Scientist: The target is tubulin-specific chaperone A from the fungal family Hymenogastraceae, possibly just one domain of it.

Target sequence: MSDSAAAVQKQLKIKSSAIQRLAKETKLYGTETAALEAKKAKFIADGAEEWDIKNATKMVDESKKMVIDTKTRLDKAVEDLQALIASAKEEFNLAEDEALLNAERIVQEASA

Starting binder: DEEDEERYIELIELAIDLAEEWLEEALAIDDPEEKREARKEFREGLERVKKVAGYSGFSNSEFERRMKELEDRL

Folding the sequences together gives this model.
Amino acid sequence: MSDSAAAVQKQLKIKSSAIQRLAKETKLYGTETAALEAKKAKFIADGAEEWDIKNATKMVDESKKMVIDTKTRLDKAVEDLQALIASAKEEFNLAEDEALLNAERIVQEASA
Amino acid sequence: DEEDEERYIELIELAIDLAEEWLEEALAIDDPEEKREARKEFREGLERVKKVAGYSGFSNSEFERRMKELEDRL
């Protein structure tokens, strides 16, 4: 196996791990957004002052931007890994490699 | 209110647990190039976690201390 094939195997593992971490991060920020939405709804229901409701609304909006940003990073990471998988199959004969098969599984789970 | 604070503390603790997992994985990498990339991703992820913590309005010296300890280990 050439040094280039070994480098591709390493990149498959690195990018797979990054996708798994980004997926966890996306879920964490989505959970935070839901909590902030509940807080805003409670302020409205309790008749909180306009300033408190406006601030709660801003925090919901900012947390939604973080979810979108992290999901965009996740989608990019998936796209990059898909390209690497294709190259690993075509140029390096890694179609049955364990790291490649694991990367395909992770892409499939991230795309669901 | 007390219920809201408990929820935010739980979310922050989950964020710290994720960051510690990230750091441990980065520190275990032997290859210099892979380690440099993992450190970069950790630093960027840590900044996102800090930003999200600020949205809840919750921050205290203990949270800031723990985040700094993670940064210093990098």

What is the site like?

Colleague: It is a helical surface mixing charged and hydrophobic side chains, faced by two binder helices. Every structure and outcome here is computed, and none is confirmed by experiment.

Scientist: The first trial is I29L+V52I. Binder Ile29, in a loop, has no lasting contact, while Val52 in helix 2 rests against target Tyr29, Glu32 and Met66. What happens to binding?

Colleague: It probably improves, so this becomes the baseline. Leu29 stays free and Ile52 only grazes target Glu32, but the binder shifts, and its Tyr55 hydrogen-bonds to target Glu32 and Lys39. That repositioning may explain the gain.

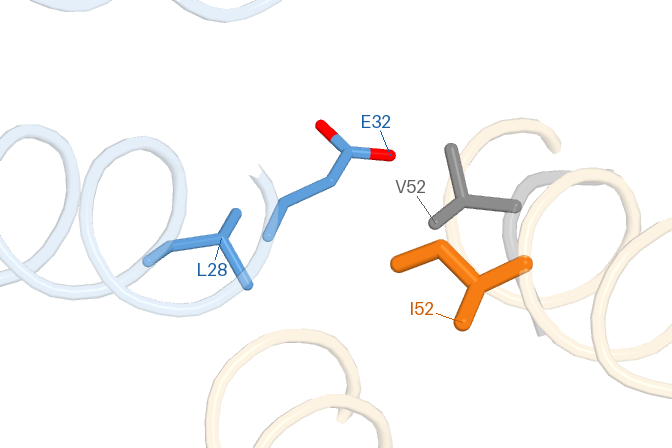
V52I near target Leu28 and Glu32, with the old binder overlaid on the new pose, the old side chain gray, the new orange and target residues blue. In every panel, a dashed line is a polar contact in that particular model; the description keeps to bonds found in a majority of the models.

Scientist: In R7Y+E21S+Y55L, binder Arg7 touches target Ala35, Glu21 forms a salt bridge with target Lys24, and Tyr55 meets target Glu32, Leu36, Lys39 and Met59. Which way does binding move?

Colleague: Downward, in the prediction, so the baseline stands. Tyr7 covers target Ala34, Ala35 and Ala38, but Ser21 merely touches target Arg21, and Leu55 loses hold. The missing salt bridge and tyrosine contacts plausibly outweigh the added packing.

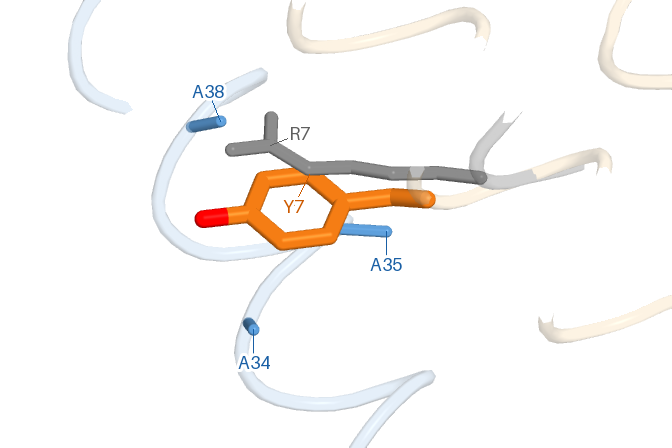
R7Y beside target Ala34, Ala35 and Ala38.

Scientist: I9A+K40A+E44R+G45P changes binder Ile9 in helix 1 and three helix 2 residues, none in steady contact. Good idea or bad?

Colleague: Good: predicted affinity rises, and all four carry forward. The pose shifts, Arg44 pairs with target Glu25 and lies against Met66 and Arg73, and Pro45 brushes target Glu25 and Tyr29. Both alanines stay free. Reversing a charge near the target's acid may help, though no substitution is isolated.

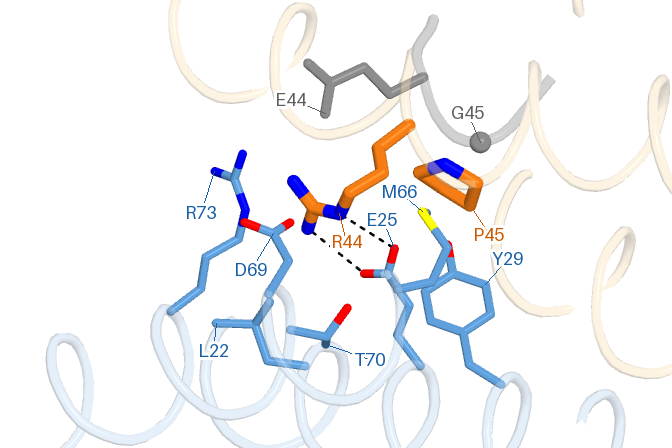
E44R and G45P near target Glu25, Tyr29, Met66 and Arg73, with the old binder overlaid on the new pose.

Scientist: Binder Glu34, in helix 2, now hydrogen-bonds to target Gln11. What does E34L do to binding?

Colleague: Binding probably improves, and Leu34 joins the baseline. It only skims target Gln11 and Ile14. Leucine may suit the greasy isoleucine better than a charge does, but such light contact explains little.

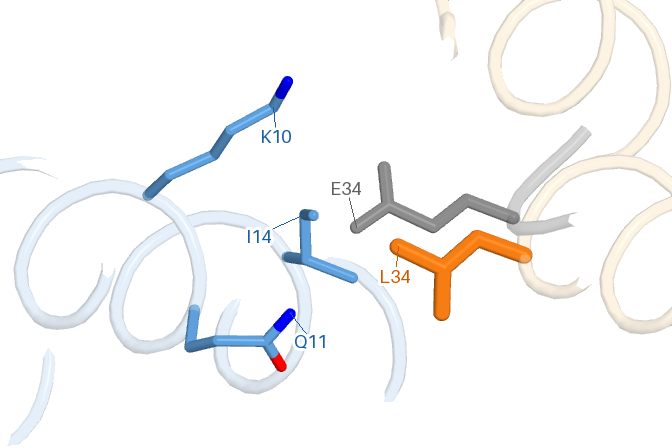
E34L beside target Lys10, Gln11 and Ile14.

Scientist: Binder Leu14, in helix 1, packs against target Leu28, and loop residue Asn60 has no regular partner. Where does L14V+N60F push binding?

Colleague: Downward, as modelled, so neither is kept. Val14 touches target Lys24 and Leu28, Phe60 stays free, and binder Trp22 loses target Leu22. The shorter valine may seat the helix less well.

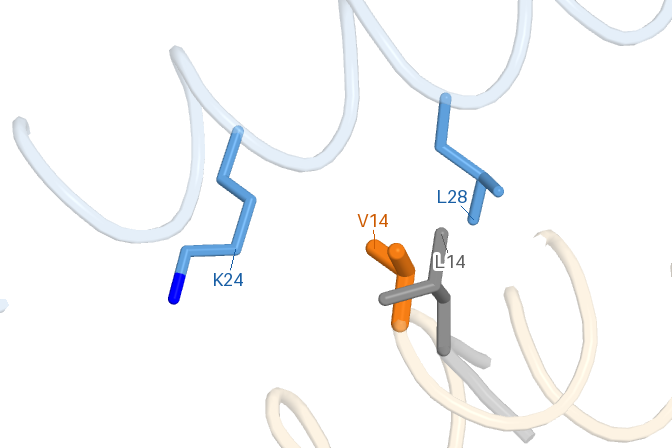
L14V beside target Lys24 and Leu28.

Scientist: Is L11Y+R44H a good idea? Binder Leu11, in helix 1, sits against target Leu28, Thr31 and Glu32. Binder Arg44 pairs with target Glu25 and touches Met66 and Thr70.

Colleague: A bad one; predicted binding drops sharply, and the baseline stays. Tyr11 keeps its neighbours and adds a hydrogen bond to target Glu32, but His44 loses contact, and binder Leu18 and Glu21 leave target Arg21. Either substitution could be responsible.

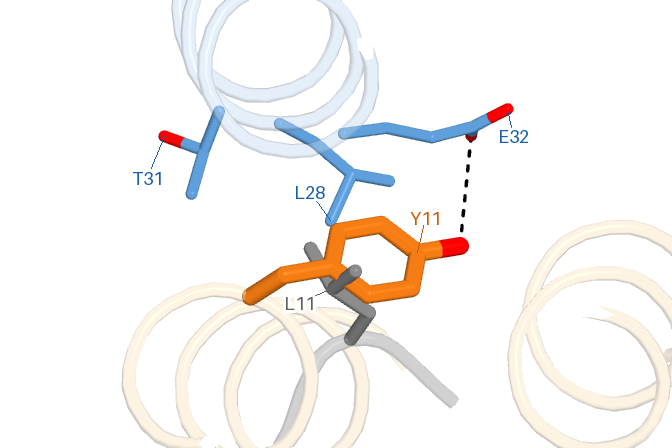
L11Y beside target Leu28, Thr31 and Glu32.

Scientist: Binder Glu5, early in helix 1, makes no steady target contact. What happens with E5R?

Colleague: Binding probably deteriorates greatly, so Glu5 stays. Arg5 finds no partner either, yet binder Leu14 loses target Leu28, and binder Leu18 and Glu21 lose target Arg21. The effect appears indirect, and the contacts don't reveal its cause.

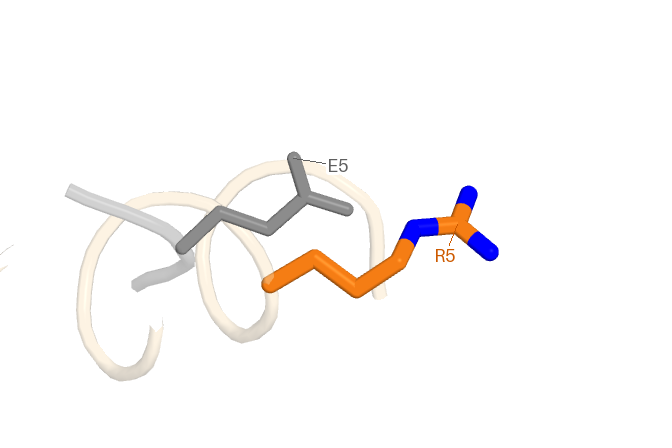
E5R, with no target residue close enough to draw.

Scientist: Take L11Y alone, again replacing the leucine against target Leu28, Thr31 and Glu32. Which direction?

Colleague: Steeply downward in the prediction, and it is discarded. Tyr11 again hydrogen-bonds to target Glu32, but the pose shifts and binder Leu18 leaves target Arg21 and Glu25. The bulky ring seems to displace the helix, and it could account for the earlier drop without R44H.

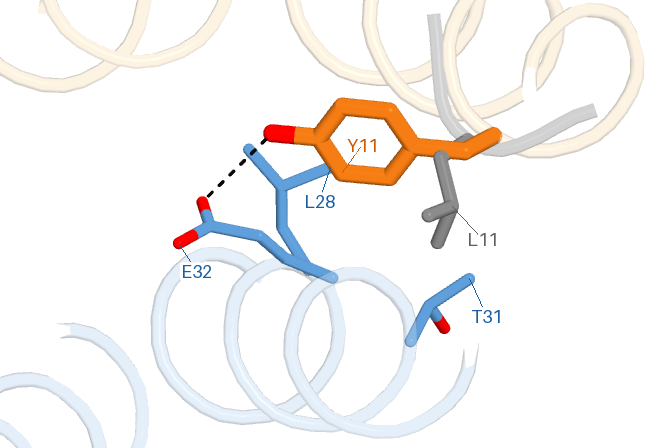
L11Y near target Leu28, Thr31 and Glu32, with the old binder overlaid on the new pose.

Scientist: D4E+V49G alters binder Asp4 in helix 1 and Val49 in helix 2, neither in lasting contact. Good idea or bad?

Colleague: Good; computed affinity rises, and both enter the baseline. Glu4 just reaches target Lys39, while Gly49 has no partner. A longer acid may approach the lysine more easily, but that is thin evidence.

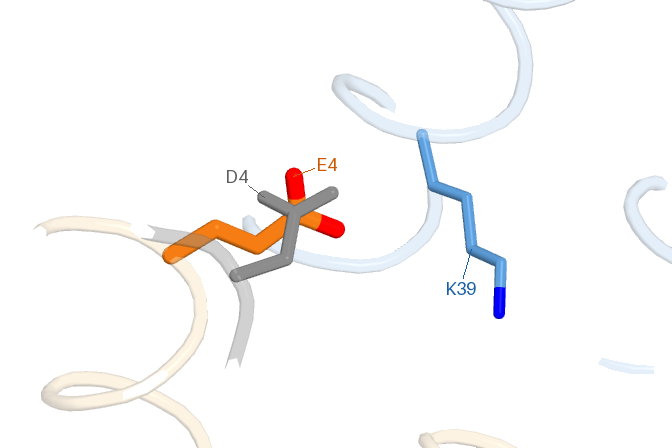
D4E beside target Lys39.

Scientist: Next is L11R+L18Q+E21K+I52E. In the binder, Leu11 meets target Leu28, Thr31 and Glu32; Leu18 meets target Arg21, Lys24 and Glu25; Glu21 pairs with target Lys24; and Ile52 touches target Glu32. What happens to binding?

Colleague: It probably deteriorates severely, so the baseline holds. No reliable pose emerges, leaving no contacts to read. Likely problems are lost hydrophobic packing and like charges meeting, Lys21 by target Lys24 and Glu52 by target Glu32.

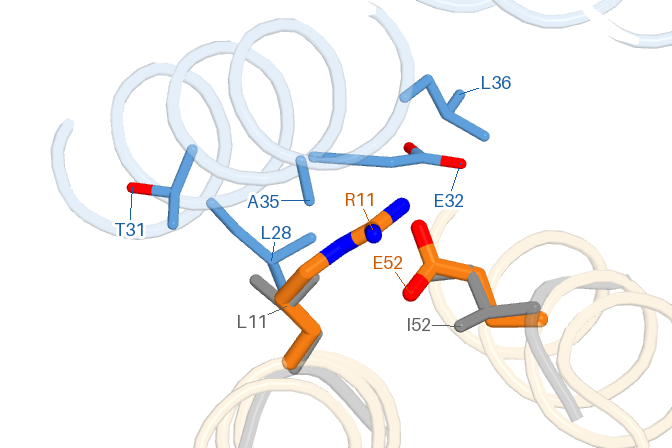
L11R and I52E near target Leu28, Thr31, Glu32 and Leu36, with the variant overlaid on the earlier design's pose.

Scientist: In helix 2, binder Glu41 pairs with target Arg73, and binder Arg44 with target Glu25. Where does E41A+R44A take binding?

Colleague: Downward, by prediction, and both are dropped. The pose shifts, with Ala41 against target Arg21 and Ala44 scarcely reaching target Glu25. Alanine cannot replace either salt bridge, which may explain the loss.

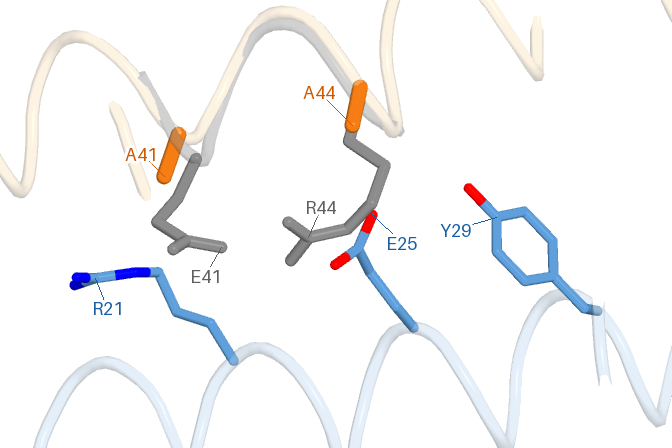
R44A and E41A near target Arg21, Glu25 and Tyr29, with the old binder overlaid on the new pose.

Scientist: Binder Glu21, in helix 1, leans on target Arg21 and pairs with Lys24. Is E21V a good idea?

Colleague: No, predicted binding falls a long way, so Glu21 stays. Val21 hardly touches target Arg21, and the salt bridge is gone. This lone substitution suggests that the basic patch needs an acid.

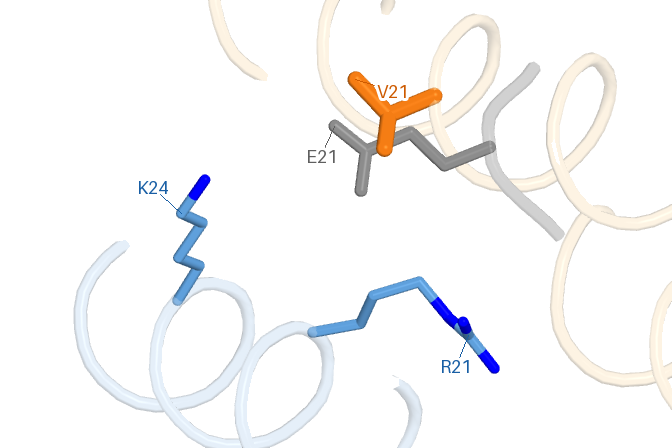
E21V beside target Arg21 and Lys24.

Scientist: L14N+R44W replaces the binder's leucine against target Leu28 and its arginine at target Glu25 and Met66. What becomes of binding?

Colleague: It probably deteriorates, leaving the baseline unchanged. Asn14 only grazes target Leu28, and Trp44 lies against target Met66 and Arg73 without a salt bridge. Weaker hydrophobic packing and the lost charge could both contribute.

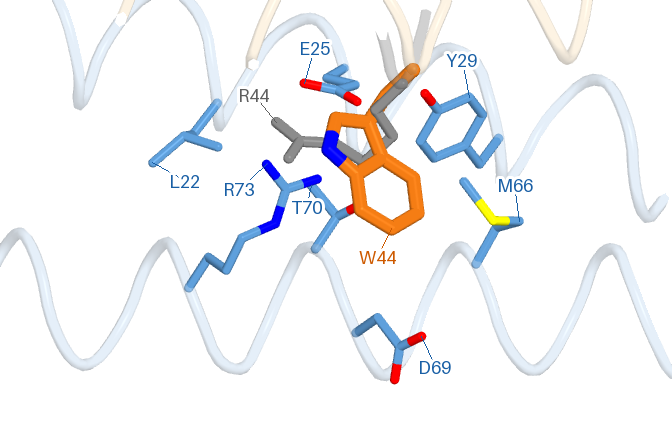
R44W near target Glu25, Met66 and Arg73.

Scientist: In L18M+E21K+I52K, binder Leu18 starts against target Arg21, Lys24 and Glu25, binder Glu21 at target Arg21 and Lys24, and binder Ile52 against target Glu32. Which way does binding go?

Colleague: Far downward in the prediction, with no trustworthy pose, so nothing carries forward. Lys21 would again face positive charges. Position 52 has now accompanied a large drop with either charge, but always alongside E21K, so its share is unclear.

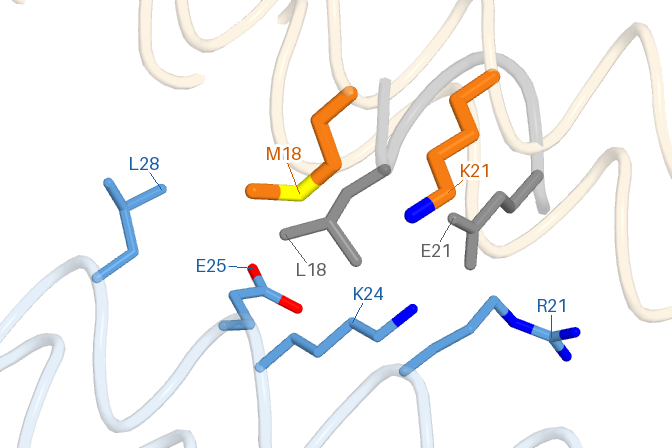
L18M and E21K near target Arg21, Lys24, Glu25 and Leu28.

Scientist: What about Y8F+L46F+I52L+G54P? Binder Tyr8, in helix 1, skims target Ala35, Leu36 and Lys39. In helix 2, Ile52 touches target Glu32, while Leu46 and Gly54 are free. Good or bad?

Colleague: Neither, really. Predicted binding holds about steady, and the baseline remains. Phe8 packs more fully on the same residues, Leu52 keeps target Glu32, and Phe46 and Pro54 stay free. Binder Tyr55 loses its hydrogen bond to target Glu32, so gains and losses may cancel.

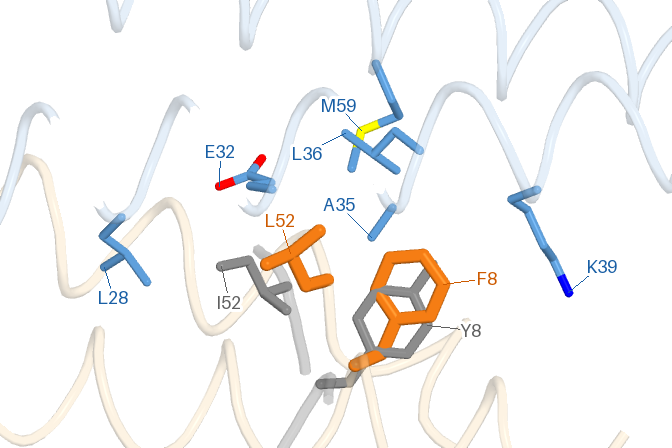
Y8F and I52L near target Glu32, Ala35, Leu36 and Lys39.

Scientist: Binder Glu21 and Glu25, both in helix 1, touch target Arg21, and Glu21 also pairs with target Lys24. What happens with E21N+E25L?

Colleague: Binding probably deteriorates markedly, so both acids stay. Asn21 makes a hydrogen bond involving the backbone with target Arg21, and Leu25 touches target Ser17 and Arg21. These neutral contacts apparently cannot replace charge pairing.

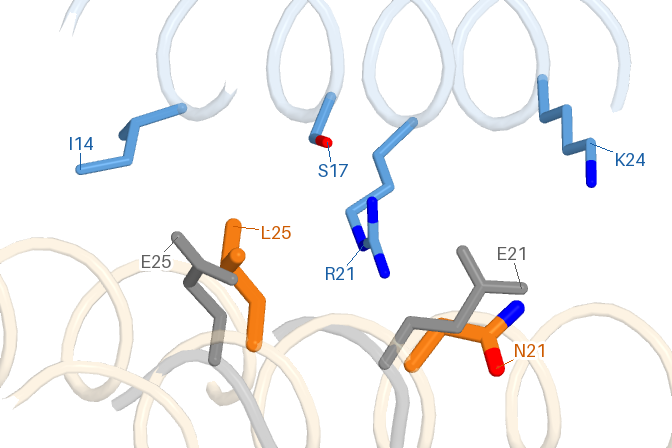
E25L and E21N near target Ser17, Arg21 and Lys24.

Scientist: In P45N+G54R+N60F, binder Pro45 rests on target Glu25, while Gly54 and Asn60 have no steady partners. Which way is binding pushed?

Colleague: Upward, in the prediction, making this the baseline. Asn45 hydrogen-bonds to target Glu25 and Tyr29, while Arg54 and Phe60 stay free, and binder Arg44 gives up its salt bridge to target Glu25. The amide plausibly suits these polar partners, and replacing helical prolines may relieve strain, but the credit cannot be divided.

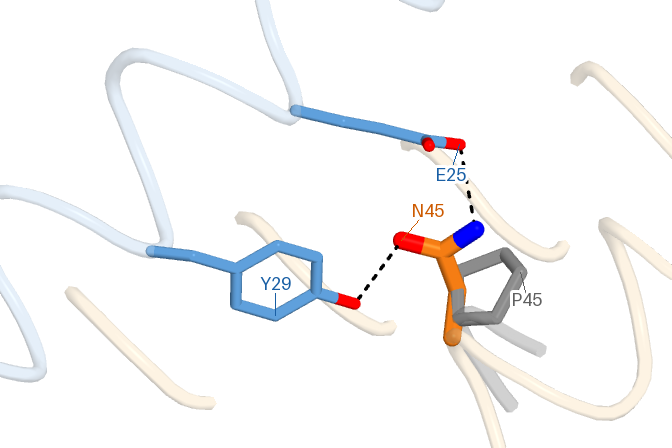
P45N beside target Glu25 and Tyr29.

Scientist: Which design is best overall?

Colleague: That last one, with a confidently modelled interface and far better predicted binding than the start.

Final binder: DEEEEERYAELIELAIDLAEEWLEEALALDDPELKREARAEFRRNLERGKKIARYSGFSFSEFERRMKELEDRL

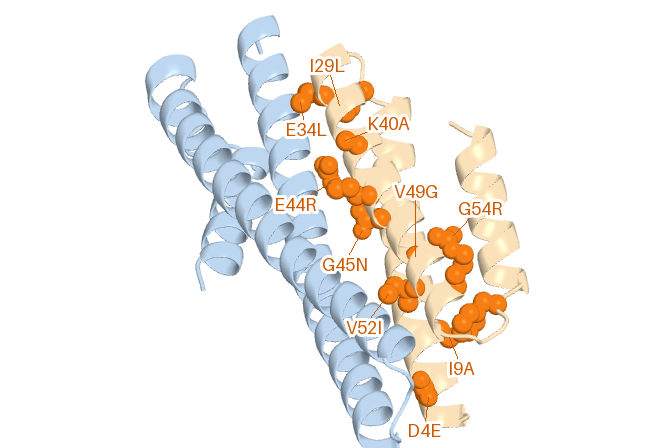
The final complex, with the target pale blue, the binder pale orange and side chains that differ from the start as orange spheres.

Scientist: So what does this target want from a binder?

Colleague: On helix 1, the predictions favor leucines at binder positions 11, 14 and 18, along the target's stretch from Arg21 to Glu32. Most clearly, they favor an acid at binder position 21 for target Lys24. Binder Glu25 and Glu4 add charge pairs with target Arg21 and Lys39, Trp22 covers target Ala18 and Leu22, and leucines at 29 and 34 suit the area around target Ile14.

On helix 2, they favor Asn45 for target Glu25 and Tyr29, isoleucine or leucine at 52, and Tyr55 against target Leu36 and Met59. Binder Glu41 pairs with target Arg73, and binder Arg48 with target Glu32 and Glu62. Arg44 is worth keeping, though its salt bridge is absent from the best design. Much of this rests on combined substitutions or modelled contacts alone.

The predictions argue against tyrosine at binder position 11, a neutral or positive residue at 21, and arginine at 5, even though that position has no steady contact with the target.